Mutating a minibinder against ATP synthase subunit delta

The target is subunit delta of ATP synthase, from the Bacteroidota/Chlorobiota group.

Target sequence: MRVTLLAKRYAQALFDLALETNVLEKVANDMMLVEEVVDSSKDLRLLLNNPVIDPYKKLNVLKKIFQGKIEDLSLKFLLLITRKGREKYIRYISKAFNKIYKEHKNIVDVTLTTAYKTDKAVKDSILKMLTTITDKNIDLEEVVDDGLIGGYLINLEDYQYDASVKTQLKRLRKQFSDNLYIKKY

Starting binder, 64 residues: MSSSESDREGLRLLARLVYRIFKADDDDDDDEDDLFAVVSDLFRIFDGGYSVDDVREIVREVLQ

Predicted complex (target, then binder):
Amino acid sequence: MRVTLLAKRYAQALFDLALETNVLEKVANDMMLVEEVVDSSKDLRLLLNNPVIDPYKKLNVLKKIFQGKIEDLSLKFLLLITRKGREKYIRYISKAFNKIYKEHKNIVDVTLTTAYKTDKAVKDSILKMLTTITDKNIDLEEVVDDGLIGGYLINLEDYQYDASVKTQLKRLRKQFSDNLYIKKY
Amino acid sequence: MSSSESDREGLRLLARLVYRIFKADDDDDDDEDDLFAVVSDLFRIFDGGYSVDDVREIVREVLQ
Repeated sequence: MRVTLLAKRYAQALFDLALETNVLEKVANDMMLVEEVVDSSKDLRLLLNNPVIDPYKKLNVLKKIFQGKIEDLSLKFLLLITRKGREKYIRYISKAFNKIYKEHKNIVDVTLTTAYKTDKAVKDSILKMLTTITDKNIDLEEVVDDGLIGGYLINLEDYQYDASVKTQLKRLRKQFSDNLYIKKY
Repeated sequence: MSSSESDREGLRLLARLVYRIFKADDDDDDDEDDLFAVVSDLFRIFDGGYSVDDVREIVREVLQ
């Protein structure tokens, strides 16, 4: 069995129990936090991936980091998968959980890339437009990319809408190059 | 709910989680003794105050 299948099974087990015990929203937030902490800490990743380190040391580190920060069910889950020797898969498990949770909530991730941070009025207008495109609940992430001269990019599922000034300038540049032999007046 | 009843519900939640993870793991069995050992070990880490008999009773409930 491959890591992705195992991670999905573990995440589904946690999801089902969190739903049954009415703590799903809190556990979903906890899985996002766990992913963020593991992604941002090289030392934690080295500890979790080291098979020589005493399992009780790994359990105590996880307890120290997360106790009082996450739900009891979420902490029990992390300690259990570590007791089972699956702690190196925590990142895959948290990602699988977030996918299962978003599918359950009918949520679609949308990335808005702009040259400059937008204000609330612009974000609200974009969200309003996106609700005409999809009936799913939109989770909008704003990304600032200095490489854009202006305008915006929207990524929704497999689609990208590119209204950036950079792309429009590239189109004009290509049109100009294609018309190289046409004298401008 | 009393403190003893709240602690017992916490133990039941742990046992249910362990059982589901055993089922998710292809190389594990849902043997009562294996479930009991893992639940007891993790519960000790959580500084629980339950007896061995309480743990075994709840493990049987989860298996049935």

The site is mostly helical. The target offers a hydrophobic surface that includes Tyr10, Leu17, Leu73, Phe77, Leu79 and Leu80, along with basic residues such as Arg9, Lys76, Arg83, Lys84 and Arg86, and the acidic Glu20 and Asp72. The starting binder meets it with two helices, the first contributing Leu13, Leu17 and Ile21 and the second Leu42, Ile45 and Phe46, with salt bridges alongside. All structures and binding effects here are computed, not measured, and may be mistaken.

Mutant 1. D26G with D28E is predicted to leave binding about the same. The binder's Asp26, in the first helix, pairs with target Arg9, and Asp28, in the following loop, pairs with target Lys84. Neither replacement keeps a steady contact, so these two salt bridges appear to be worth little. The starting design remains the running best.

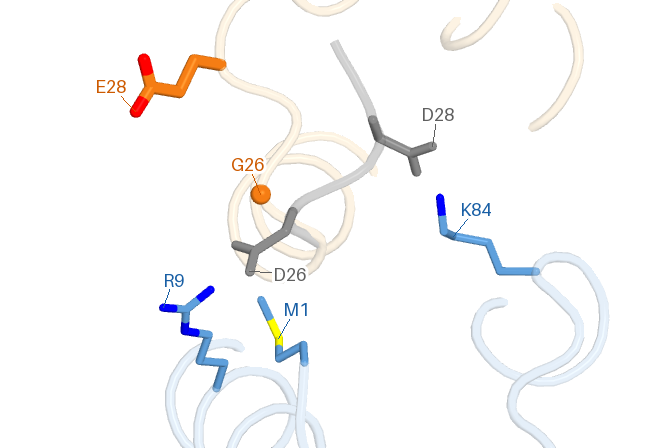
D26G and D28E near target Met1, Arg9 and Lys84, with old side chains in gray, new ones in orange and target residues in blue. Each close-up shows one of several predicted models, with close polar atoms joined by dashes; the text follows the consensus of the predictions, so the two can differ.

Mutant 2. R20E with F46L has a roughly neutral predicted effect. The binder's Arg20 lies against target Leu17 and pairs with Glu20, whereas glutamate only grazes Ala13. Leu46 keeps the phenylalanine's contacts with target Leu75, Lys76 and Leu79. Elsewhere, binder Ile45 reaches target Leu59, Gly10 gains a backbone hydrogen bond to target Lys76, and Asp28 loses its salt bridge. Both mutations could be harmless, or their effects could cancel. Neither is kept.

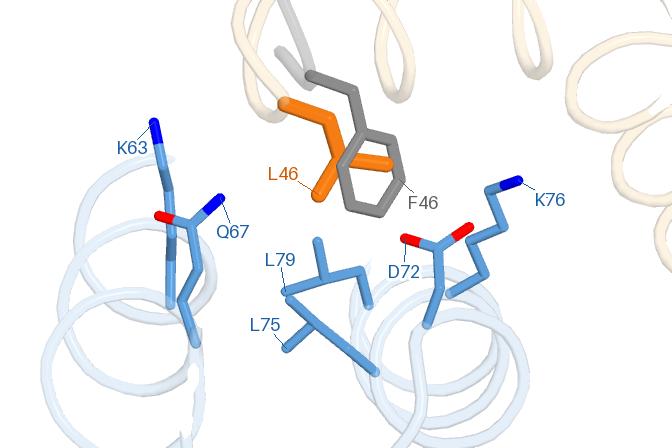
F46L beside target Lys63, Gln67, Asp72, Leu75, Lys76 and Leu79.

Mutant 3. With I45V and D47G, the modelled interaction gets stronger. Valine, one carbon shorter, keeps the backbone hydrogen bond to target Lys63 but gives up the isoleucine's packing against Tyr56. Loop position 47 has no steady contact before or after, and the binder's Asp28 loses its link to target Lys84. These contacts do not explain the gain, although glycine might ease the turn out of the second helix. The pair enters the running best.

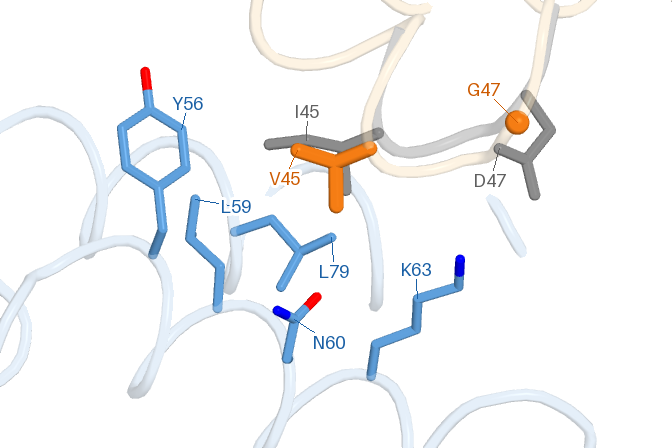
I45V and D47G with target Tyr56, Leu59, Asn60, Lys63 and Leu79.

Mutant 4. R20N with D25E is predicted to weaken binding greatly. Asparagine loses the arginine's contacts with target Leu17 and Glu20, and the binder's own Leu17 slips off target Leu73. Glu25 retains the aspartate's hydrogen bond and packing with target Tyr10 and its salt bridges to Lys84 and Arg86. Arg20 was also missing from mutant 2 without a net penalty, so its loss is an incomplete explanation. The longer acid may fit less comfortably, but the two effects cannot be separated.

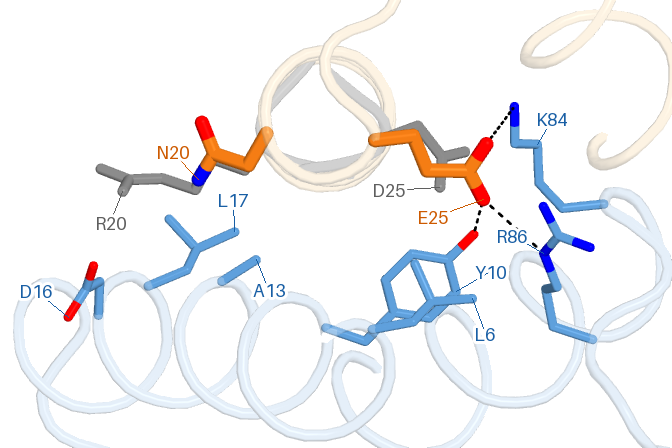
D25E and R20N among target Leu6, Tyr10, Ala13, Asp16, Leu17, Lys84 and Arg86.

Mutant 5. For G10D with L13M, the predicted effect is negative. The binder's Gly10, in the first helix, just brushes target Lys76, and aspartate there brings a negative charge close to target Asp72. Met13 preserves the leucine's contacts with target Leu17 and Leu73 and adds Thr21. Repulsion between the acids is a plausible cause, though the more flexible methionine could also carry a cost.

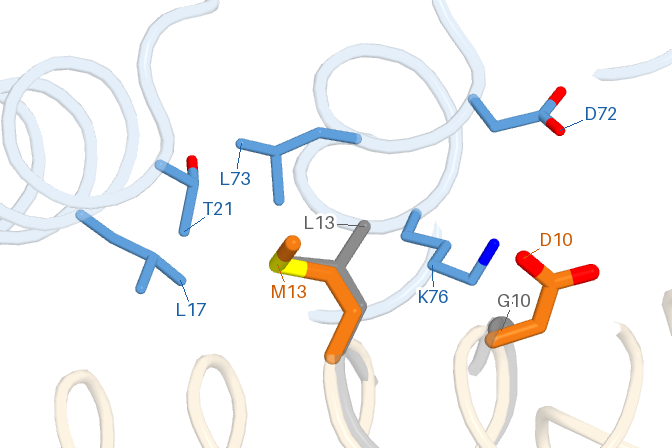
L13M and G10D with target Leu17, Thr21, Asp72, Leu73 and Lys76.

Mutant 6. D26W alone is predicted to destabilize the complex substantially. In the running best, Asp26 makes only glancing contact with target Met1 and Arg9. Tryptophan rests against Arg9, and other contacts appear, including the salt bridge from binder Asp28 to target Lys84. Added contacts evidently need not improve a design. Since glycine was tolerated here in mutant 1, the large ring is a likelier problem than the missing charge.

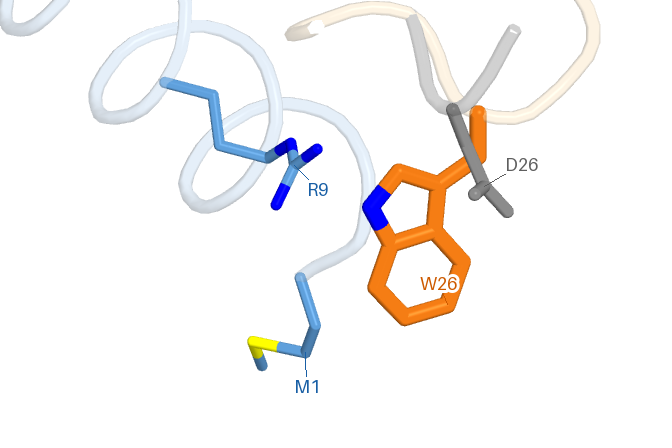
D26W next to target Met1 and Arg9.

Mutant 7. A24G makes the modelled interaction much weaker. The binder's Ala24 sets its methyl group against target Arg9 and Tyr10, and with glycine there the complex has no reliable predicted arrangement. Glycine removes that packing and also favors a helix less than alanine does. Either could explain why such a small deletion costs so much.

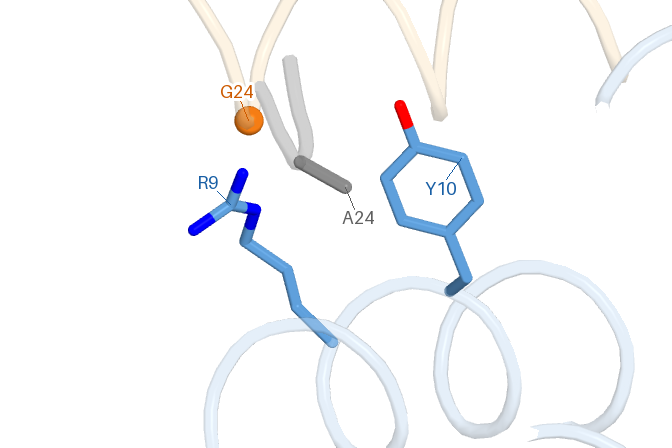
A24G against target Arg9 and Tyr10.

Mutant 8. G10V with F46A is predicted to weaken binding. Val10 finds no steady partner. Ala46 only skims target Lys76, abandoning the phenylalanine's contacts with Leu75 and Leu79, and binder Ile21 loses contact with target Lys84. Alanine is probably too short to cover the hydrophobic patch by position 46, though valine, a modest helix former, may share responsibility.

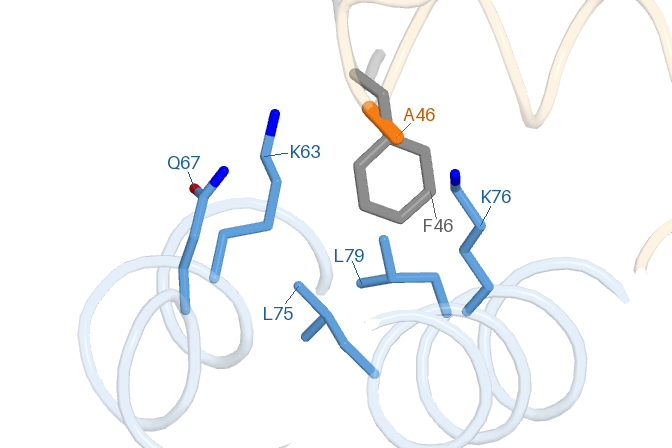
F46A facing target Lys63, Gln67, Leu75, Lys76 and Leu79.

Mutant 9. F46L, now on its own, is predicted to strengthen binding. Leucine touches the same target residues as phenylalanine: Leu75, Lys76 and Leu79. In addition, the binder's Leu42 and Val45 both reach target Leu59, and Asp25 packs against target Lys84. A smaller side chain that still covers the patch may let the second helix settle closer. In hindsight, R20E may have masked this benefit in mutant 2, though the background also differed. F46L joins the running best.

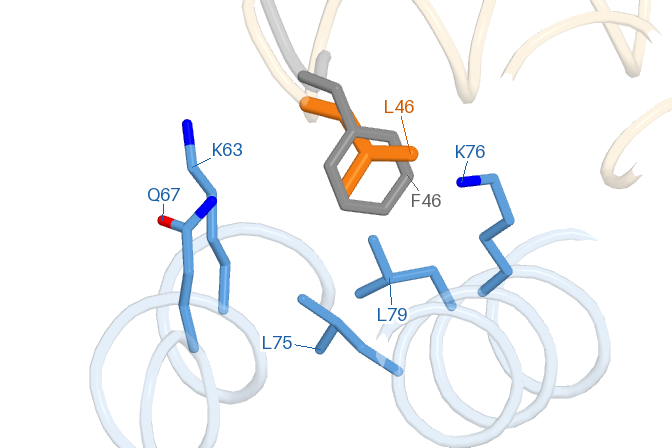
F46L with target Lys63, Gln67, Leu75, Lys76 and Leu79.

Mutant 10. D28E with D30P is predicted to stabilize the complex. Both lie in the binder's loop between the helices, and neither position holds a steady target contact before or after. Nearby, binder Asp27 gains a salt bridge and Ala24 a backbone hydrogen bond to target Arg9, while Phe22 and Asp25 stop packing against target Lys84. The benefit seems indirect, perhaps because proline restricts the loop to a useful shape, but neither mutation is tested alone. Both are carried forward.

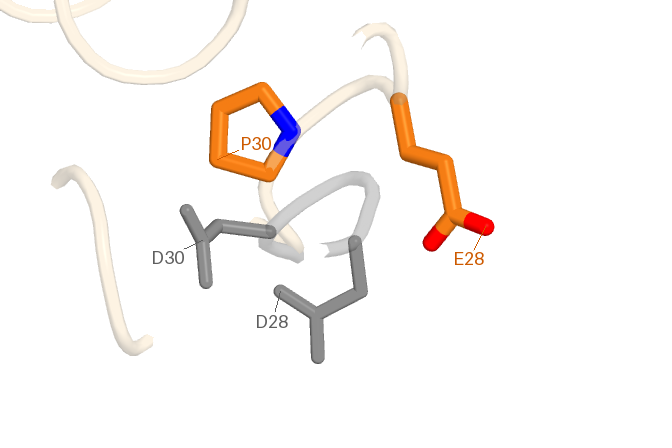
D28E and D30P, with the old binder laid onto the new pose and no target residue near enough to draw.

Mutant 11. G10N with V18I has a strongly negative predicted effect. Asn10 brushes target Lys76 as glycine does, and Ile18 sits against target Leu80 as valine does. The binder's Leu13 loses its contact with target Lys76. So small a change in contacts hardly accounts for the result, although isoleucine's extra carbon could crowd the first helix where it meets Leu80.

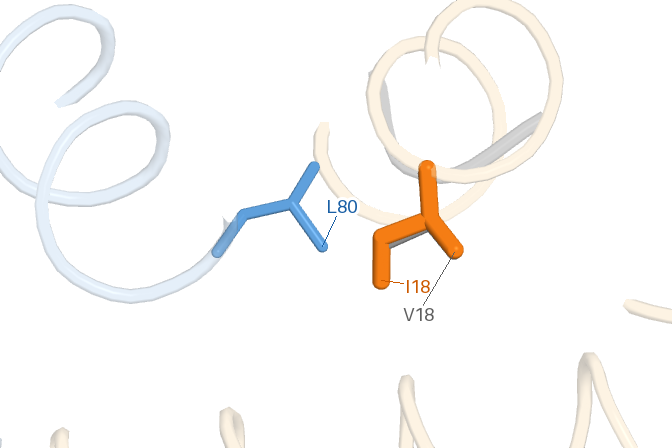
V18I against target Leu80.

Mutant 12. D34E leaves the modelled interaction essentially unchanged. This position in the binder's second helix has no steady target contact with either acid. Lengthening the side chain while keeping its charge gives the interface nothing new, and the running best stays as it is.

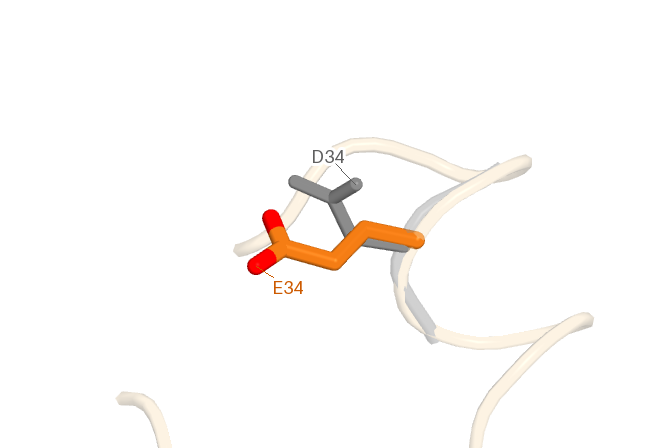
D34E, with no target residue close enough to show.

Mutant 13. L14A with A24R is predicted to destabilize the complex severely. The binder's Leu14 normally rests on target Lys76, while Ala24 fits against target Arg9 and Tyr10. The mutant has no dependable pose from which to read new contacts. Arginine would put bulk and positive charge beside Arg9, and together with the glycine result this suggests a narrow size preference at position 24. Shortening Leu14 may contribute too.

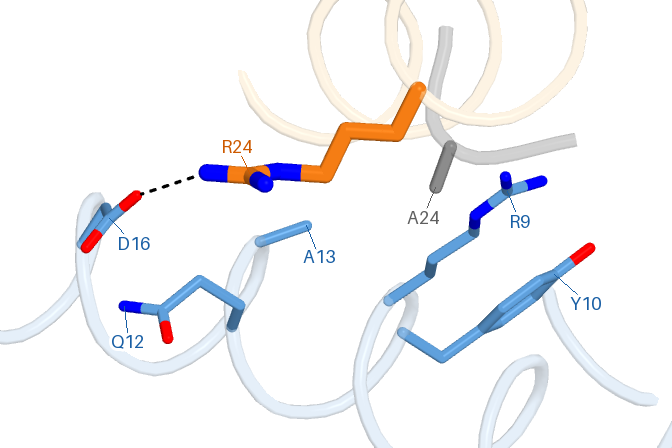
A24R near target Arg9, Tyr10, Gln12, Ala13 and Asp16.

Mutant 14. With S6G and V18I, the modelled interaction gets far weaker. Position 6, early in the first helix, has no steady contact as serine or glycine. Ile18 again meets target Leu80, and binder Leu42 loses target Leu59. Two large losses now share V18I, which points toward a tight fit at position 18, though glycine could also loosen the helix.

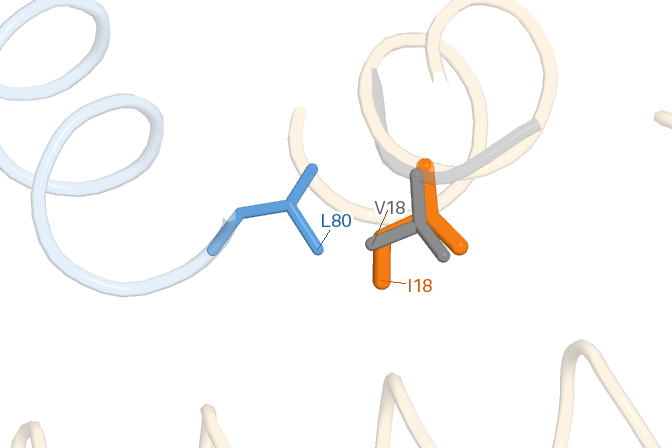
V18I beside target Leu80.

Mutant 15. G10N with V38I produces little predicted change in binding. Asn10 lightly touches target Asp72 and Lys76, and Ile38, in the second helix, packs against target Arg83 just as valine does. Unless the two effects cancel, both are tolerated, which makes V18I the likelier source of the loss in mutant 11. Neither is kept.

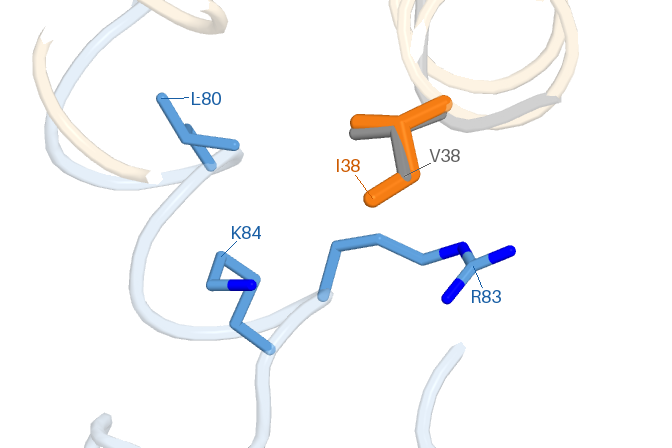
V38I with target Leu80, Arg83 and Lys84.

The overall best is mutant 10, which carries D28E, D30P, I45V, F46L and D47G. It is predicted to bind far more strongly than the starting design, and its interface is modelled with confidence.

Final sequence: MSSSESDREGLRLLARLVYRIFKADDDEDPDEDDLFAVVSDLFRVLGGGYSVDDVREIVREVLQ

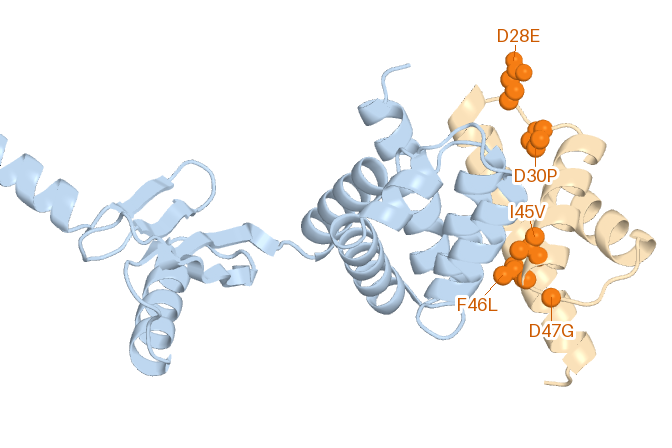
The final complex, with the target in pale blue, the binder in pale orange and side chains that differ from the start as orange spheres.

The predictions favor a binder that covers this target's hydrophobic surface with closely fitting aliphatic side chains. On the first helix, binder Leu13, Leu14, Leu17, Val18 and Ile21 span target Tyr10, Leu17, Leu73, Lys76, Phe77 and Leu80, and alanine at position 24 suits the space by target Arg9 and Tyr10. On the second, Leu42, Val45 and Leu46 cover target Tyr56, Leu59, Leu75 and Leu79, with leucine preferred to phenylalanine at 46. Several of these binder positions were never varied, so their importance is inferred from contacts alone.

Around this core, the favored design uses complementary charges: binder Arg16 and Arg20 against target Glu20, Asp25 against Lys84 and Arg86, Asp27 against Arg9, and Asp41 against Arg83. It also keeps Glu28, Pro30 and Gly47 in its loops, although they make no steady target contact. The predictions argue most clearly against glycine at binder position 24 and tryptophan at 26. With less certainty, since these came in pairs, they discourage arginine at 24, isoleucine at 18, alanine at 46, an acid at 10 near target Asp72, and combining Asn20 with Glu25.